The starting design, a 63-residue minibinder, lay with its first strand paired along a strand of the target, a GNAT family acetyltransferase from Pseudomonadota. All structures and binding effects here were model predictions, and experiments might show otherwise.

Target sequence: MRIRPATEADVAALIAIDSVAPQDAHRRVQIRQWCMAGNCYLAEGEEGQLMAYGVLNGHFFGCGFIEMLMVAAGGRRHGTGARMIAALISRCPQPKLFTSTNRSNLPMRALLLKAGFIESGYIENLDENDPELVFFYPRRGAEN

Starting binder sequence: MVDVEKFIKDNGMEVVGYLNIDGKKYYVAYDKEKNQFPVFAAIDGKIKLESKDVRDDIRSSLQ

Predicted complex (target, then binder):
Amino acid sequence: MRIRPATEADVAALIAIDSVAPQDAHRRVQIRQWCMAGNCYLAEGEEGQLMAYGVLNGHFFGCGFIEMLMVAAGGRRHGTGARMIAALISRCPQPKLFTSTNRSNLPMRALLLKAGFIESGYIENLDENDPELVFFYPRRGAEN
Amino acid sequence: MVDVEKFIKDNGMEVVGYLNIDGKKYYVAYDKEKNQFPVFAAIDGKIKLESKDVRDDIRSSLQ
Repeated sequence: MRIRPATEADVAALIAIDSVAPQDAHRRVQIRQWCMAGNCYLAEGEEGQLMAYGVLNGHFFGCGFIEMLMVAAGGRRHGTGARMIAALISRCPQPKLFTSTNRSNLPMRALLLKAGFIESGYIENLDENDPELVFFYPRRGAEN
Repeated sequence: MVDVEKFIKDNGMEVVGYLNIDGKKYYVAYDKEKNQFPVFAAIDGKIKLESKDVRDDIRSSLQ
């Protein structure tokens, strides 16, 4: 599995594998915007099939933020999500990296904790009775 | 000594969350009149508005 930056040339393929984009014009616009901004990374299998994509920005209070992680149906059960997270961590230029997920998203919470994120806050009332949990990954620079 | 929660409540808002960023505590409020989630912190003894709406800062769709 190879992970590389996505470009505008990848937009159609990303739309095809995204769970929402075929039915949602707003998601299609988002995917194009992420690719045009240089914020989107994709994972390819050995035959060039798209397995996942992730979106990394630098706008969370001056820190990095994982805005999107989507694993294609054909990429599941191969550790693709964990590998994508590790790649986004590695590519984040900011010293500190955050992300978030709803409390109810138990698989994603487990995945983030396993990847080395720790809980760093919460926000109630964005969704009724399902707080947004905020996660932090300590950035490791050069080892001295 | 600055009390960010008291400031939020005195201004008719509700405290709905917290963030710990770079060792500093941030307070997420809900302003029902504007339907916004402003973020405040105490910096050098003063209360600063760090974001007008946390939803602009925390947009994630992890699957």

Binder Val16, Tyr18 and Asn20 formed backbone hydrogen bonds with target Glu124, Tyr122 and Ser120, respectively. The binder's sheet and second helix gathered around target loop residues Phe60 and Phe61, while its tail ran along target Glu67 to Met70.

Step 1 combined Asp57Tyr, at a helix position touching target Phe60 and Phe61, with Gln63Val, at the tail's contact with target Leu69 and Met70. According to the structural model, the pair decreased binding. Tyr57 added target His59, but Val63 moved to target His26 and binder Ser60 lost contacts, so disturbance of the tail may have outweighed any gain.

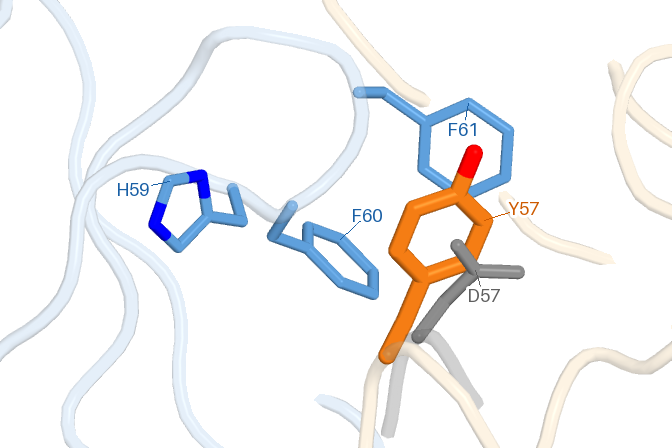
Asp57Tyr beside target His59, Phe60 and Phe61, with the old side chain gray, the new one orange and target residues blue. Dashes in these pictures mark polar contacts in a single prediction; a bond that most other predictions lack is treated as absent in the text.

In step 2, Asp22Tyr replaced a loop residue that formed a salt bridge with target Lys96. The predicted complex was less tight than that of the running best, still the starting design. Tyr22 rested against target Cys63 and Lys96, but a neutral ring apparently could not make up for the charge pair.

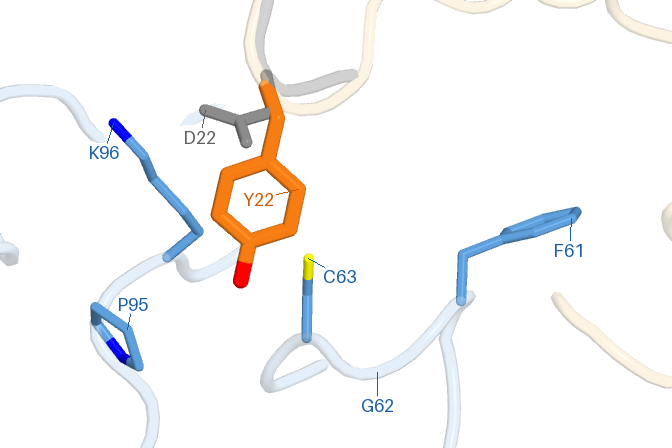
Asp22Tyr near target Cys63 and Lys96.

Step 3 paired Tyr18Lys, opposite target Tyr122, with Gln63Val, beside target Leu69 and Met70. Against the target, the modelled variant performed worse than the running best. Lys18 preserved the strand pairing, whereas Val63 had no lasting partner and binder Leu19 left target Phe61. Either change could have been responsible.

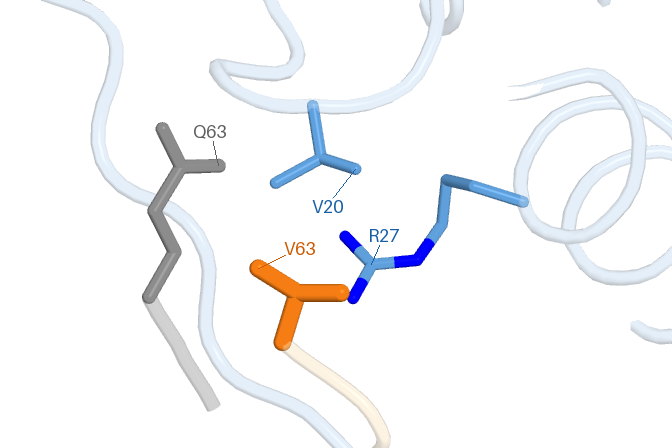
Gln63Val near target Val20 and Arg27, with the old binder superimposed on the new pose.

Step 4 made Leu19Ile, Asp57Leu and Leu62Ser. Leu19 had touched target Phe61, Ile123 and Val134; Asp57, target Phe60 and Phe61; and Leu62, a target patch including Met68 and Met108. The variant was predicted to bind better and became the running best. Ile19 met target Phe60 and Val134, Leu57 kept both phenylalanines, and Ser62 disengaged. Leucine plausibly suited the aromatic rings better than a charged aspartate, although no change was isolated.

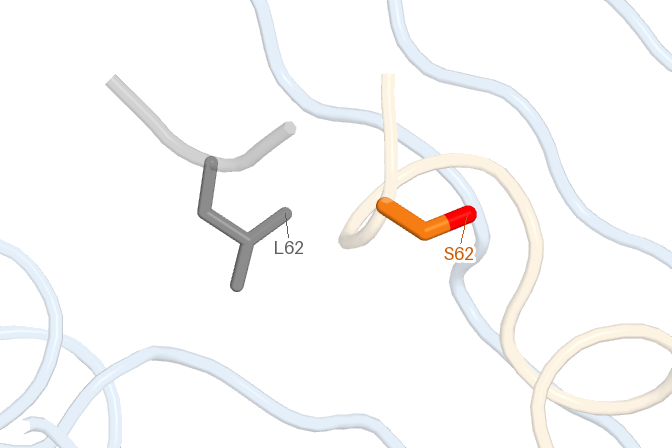
Leu62Ser, with the old binder superimposed on the new pose and no target residue close enough to draw.

Step 5 introduced Glu50Met in the fourth strand, where glutamate had only grazed target Phe61. The change counted as a predicted winner and was carried forward. Met50 settled against that ring, and binder Ser51 regained contact with it. A flexible, nonpolar side chain probably covered the ring without the cost of stripping water from a carboxylate.

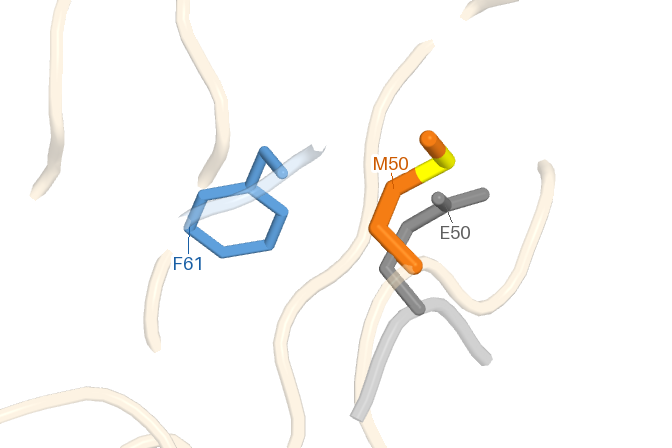
Glu50Met beside target Phe61.

Step 6 combined Asn20Glu, Ile58Tyr and Gln63Leu. Asn20 had paired with target Ser120, Ile58 had touched target Phe60, Phe65 and Glu132, and Gln63 had been only loosely engaged. If tested, this variant would be expected to fall far behind the running best. Glu20 kept its pairing and Leu63 was free, but Tyr58 lost target Glu132 and the binder shifted, perhaps to accommodate the larger ring.

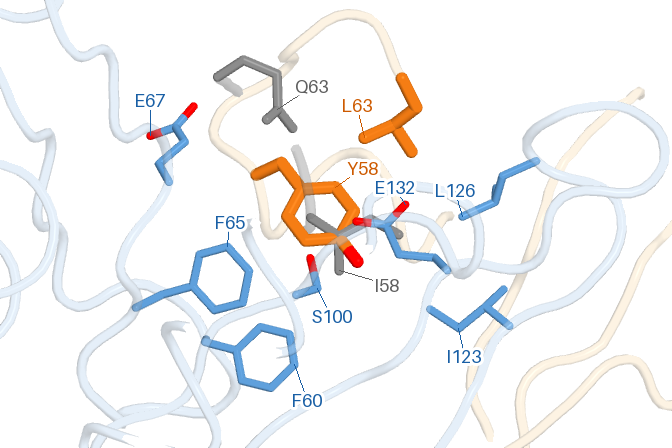
Ile58Tyr and Gln63Leu, with target Phe60, Phe65 and Glu132.

Step 7 made Glu14Tyr, at a glancing contact with target Asn125, and Asn20His, opposite target Ser120. According to the model, binding was essentially unaffected, and the running best stood. Tyr14 found no steady partner and His20 retained the backbone bonds, which require no particular side chain.

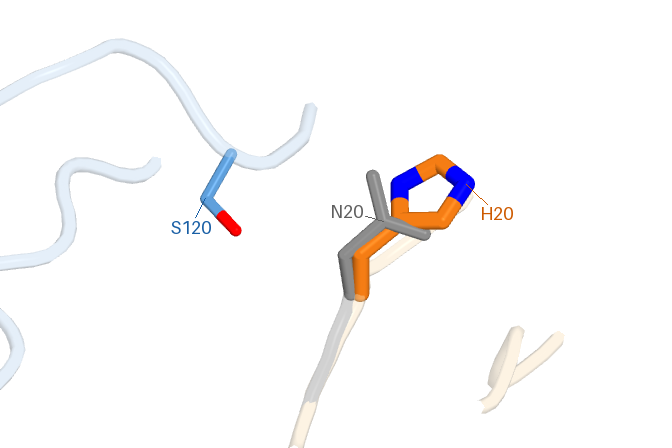
Asn20His beside target Ser120.

Step 8 joined Glu14Lys, also at the fringe near target Asn125, to Tyr18His, where tyrosine had lain against target Gly121 and Tyr122. The computed complex was tighter than that of the running best, and both changes were kept. Lys14 still only brushed target Asn125, and His18 stayed paired with target Tyr122. These contacts did not explain the gain, though lysine might have complemented nearby target Glu124.

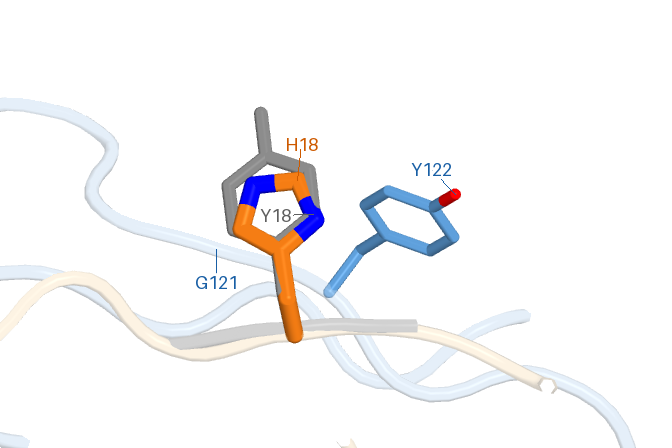
Tyr18His beside target Gly121 and Tyr122.

In step 9, Ile19Leu altered the contact with target Phe60 and Val134, and Asn20Asp the residue bonded to target Ser120 and Asn144. The variant performed worse than the running best in the prediction. Leu19 traded target Phe60 for Phe61, and Asp20 kept only the strand pairing. Either altered branching or lost hydrogen bonding could have mattered.

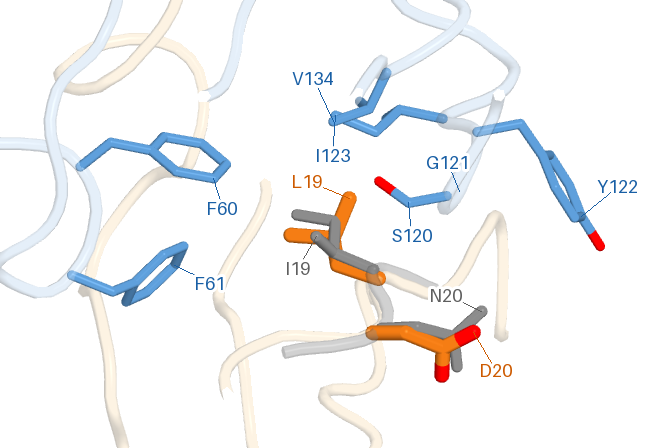
Ile19Leu and Asn20Asp near target Phe60, Phe61, Ser120 and Val134.

Step 10 made Lys14Glu, Ile19Leu and Val39Thr. Lys14 had skimmed target Asn125, Ile19 had met target Phe60 and Val134, and Val39 had touched target Phe61. This variant probably bound worse, as modelled. Leu19 again switched rings, while Thr39 remained against target Phe61, where its hydroxyl may have been unwelcome.

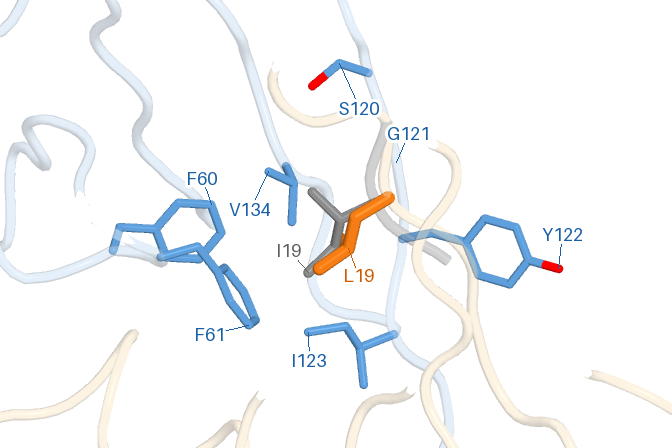
Ile19Leu near target Phe60, Phe61, Gly121 and Val134.

Step 11 combined Gly17Asp, where glycine had lightly touched target Tyr122 and Ile123, with Leu57Val, against target Phe60 and Phe61. The pair was a predicted loser by a wide margin. The binder could not be placed reliably, leaving its contacts unknown. A side chain at position 17 might have obstructed strand pairing, and valine might have covered the rings poorly.

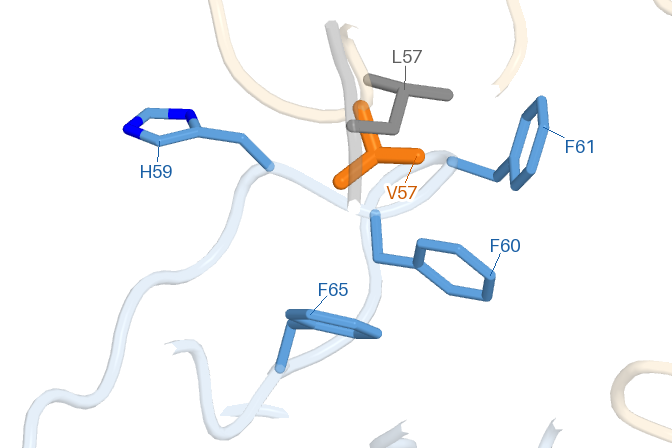
Leu57Val near target Phe60 and Phe61, with the variant overlaid on the earlier pose.

Step 12 made Val16Arg and Gly17Trp. Val16 had contacted target Glu124 and Asn125, next to the glycine's faint contact with target Tyr122 and Ile123. In a test, the variant would be expected to trail the running best badly. Again no trustworthy arrangement emerged, consistent with little room at position 17, although arginine could have contributed.

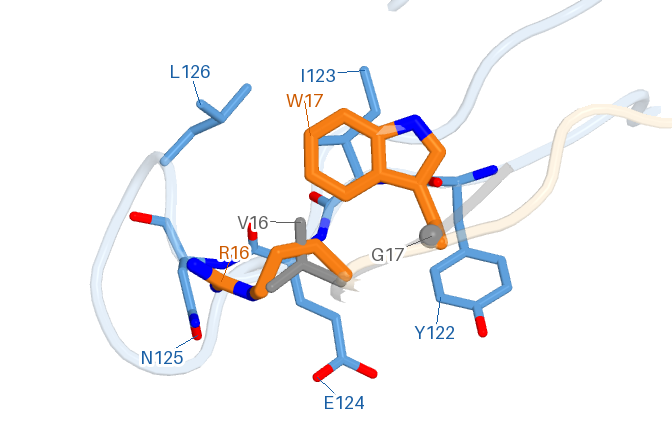
Val16Arg and Gly17Trp along target Tyr122 to Leu126, with the variant overlaid on the earlier pose.

Step 13 introduced Val16Ser, beside target Glu124 and Asn125, and Ile21Ser, against target Phe61 and Phe98. According to the model, these changes decreased binding. Ser16 kept the backbone pairing and hydrogen-bonded to target Asn125, but Ser21 no longer reached target Phe61. The new bond apparently did not repay the lost nonpolar surface.

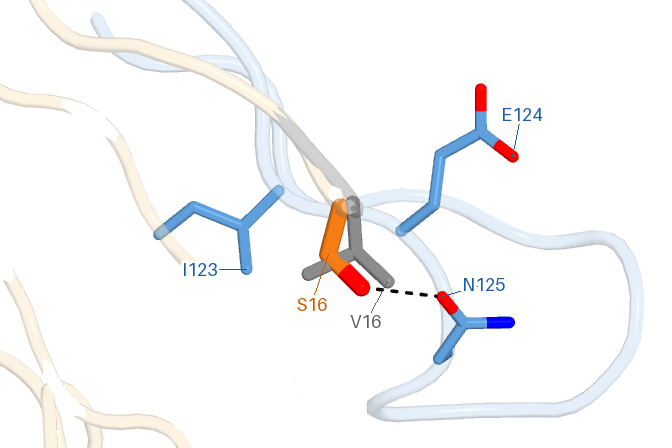
Val16Ser beside target Ile123, Glu124 and Asn125.

Step 14 restored starting residues through Ile19Leu, Met50Glu and Ser62Leu. Ile19 had touched target Phe60 and Val134, Met50 had covered target Phe61, and Ser62 had been free. The predicted complex was far less tight than that of the running best. Leu19 switched to target Phe61, Glu50 scarcely reached it, and Leu62 did not recover its original site. Given step 5, losing methionine likely explained part of the decline.

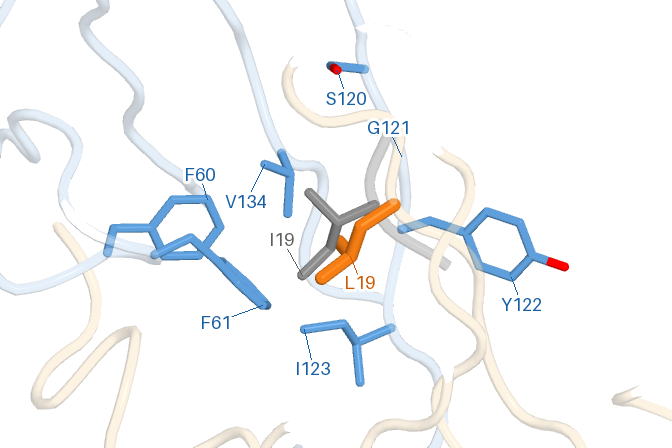
Ile19Leu near target Phe60, Phe61, Ile123 and Val134.

In step 15, Ser51His changed another neighbor of target Phe61. The modelled variant performed on par with the running best and was not kept. His51 maintained the contact, suggesting that this position had room for a ring but gained little from it.

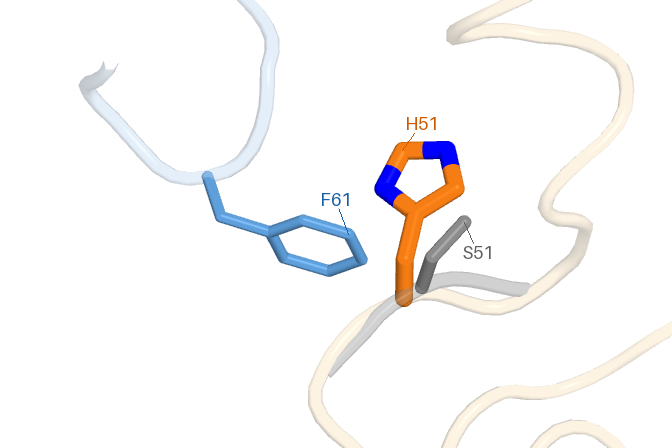
Ser51His beside target Phe61.

Step 16 made Gly17Ile, Ser60Leu and Ser61Thr. Gly17 had grazed target Tyr122 and Ile123, Ser60 had rested on target Trp34 and Glu67, and Ser61 had brushed target Gln30. The variant was predicted to bind far worse. It lacked a dependable placement, like the other variants replacing Gly17, which implicated that position without isolating it.

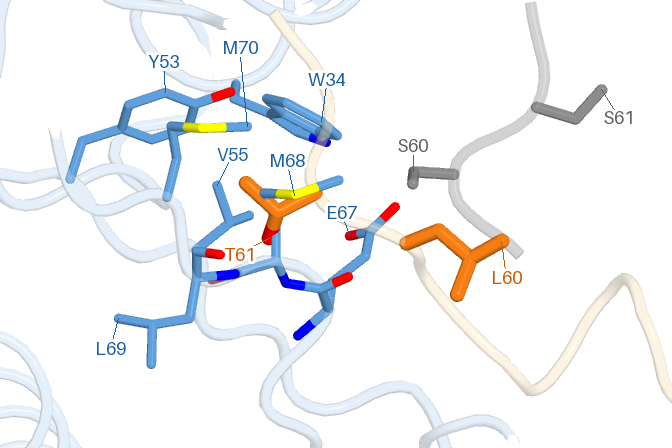
Ser60Leu and Ser61Thr near target Trp34 and Glu67, with the variant overlaid on the earlier pose.

Step 17 combined Val16Met, beside target Glu124 and Asn125, Ser51Glu, against target Phe61, and Arg59Leu, marginally touching target Glu67. The combination counted as a heavy loser for predicted binding. The binder shifted: Met16 reached target Leu126, Leu59 disengaged, and Glu51 stayed on target Phe61 while binder Met50 left it. Charge beside the ring or extra length at position 16 may have driven the movement.

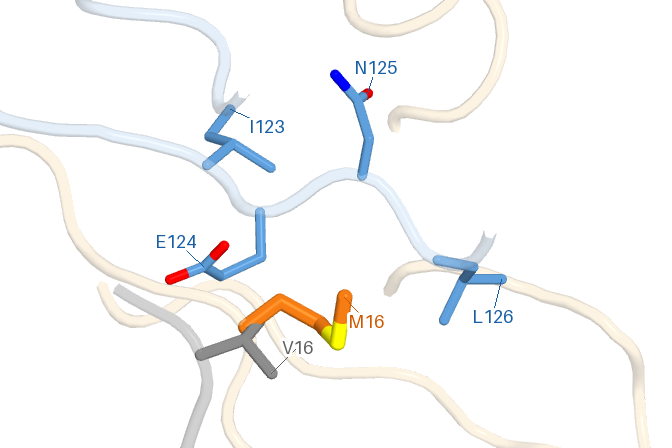
Val16Met along target Ile123 to Leu126.

Step 18 made Ile21Leu, against target Phe61 and Phe98, and Met50Tyr, also against target Phe61. If tested, the variant would be expected to come out behind the running best. Both new residues kept those partners, but binder Val39 and Ser51 lost target Phe61, suggesting that the new shapes disturbed the fit around it.

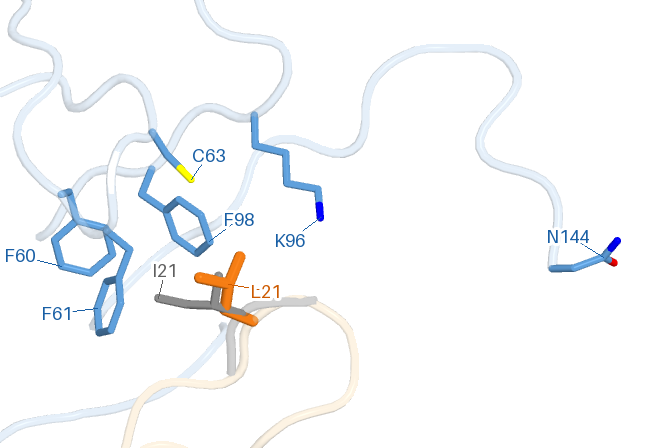
Ile21Leu near target Phe61 and Phe98.

Step 19 paired His18Tyr, opposite target Tyr122, with Ile21Trp, against target Phe61 and Phe98. According to the model, the pair decreased binding. Tyr18 kept the pairing and Trp21 added target Lys96, but binder Asn20 lost a hydrogen bond to target Ser120. Tryptophan may have crowded the strand, or restoring tyrosine may have undone an earlier gain.

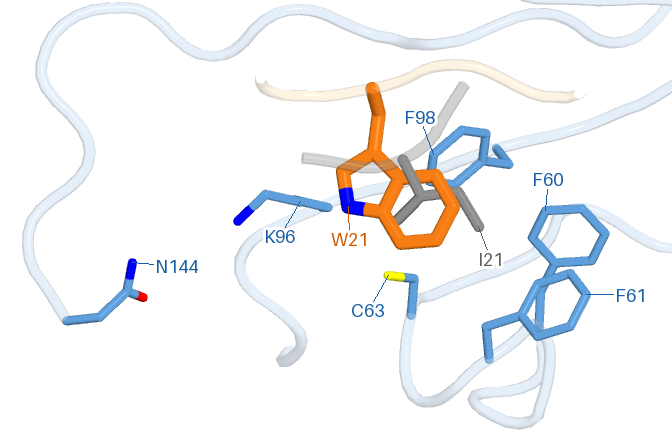
Ile21Trp near target Phe61, Lys96 and Phe98.

The overall best was the design from step 8, carrying Glu14Lys, Tyr18His, Leu19Ile, Glu50Met, Asp57Leu and Leu62Ser. It was predicted to bind far better than the starting design, with a confidently modelled interface.

Final binder sequence: MVDVEKFIKDNGMKVVGHINIDGKKYYVAYDKEKNQFPVFAAIDGKIKLMSKDVRDLIRSSSQ

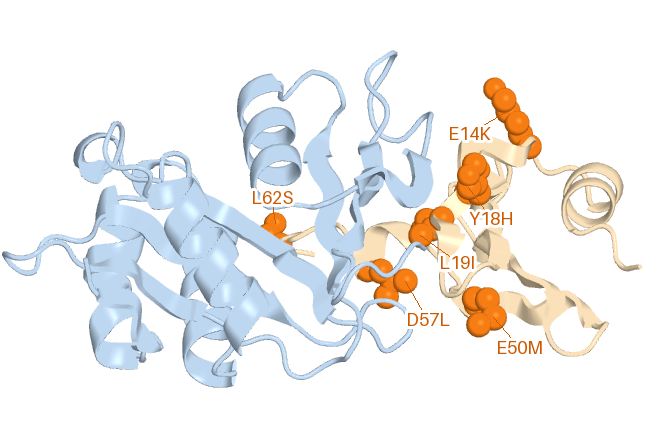
The final complex, with the target pale blue, the binder pale orange and side chains differing from the start as orange spheres.

The predictions favored a binder that paired its backbone at positions 16, 18 and 20 with target Glu124, Tyr122 and Ser120, and surrounded target Phe60 and Phe61 with medium-sized nonpolar side chains: Ile19, Ile21, Val39, Met50, Leu57 and Ile58. Single changes supported methionine at binder position 50 and aspartate at 22, opposite target Lys96. Support for Gly17, isoleucine over leucine at 19, and Lys14 with His18 came only from combined changes. Binder positions 20 and 51 tolerated histidine, and the best design did without the tail's original contacts at 62 and 63. The disfavored variants pointed to avoiding side chains at 17, large rings at 21, 50 or 58, serine at 21, and acidic groups against the target's phenylalanine pair.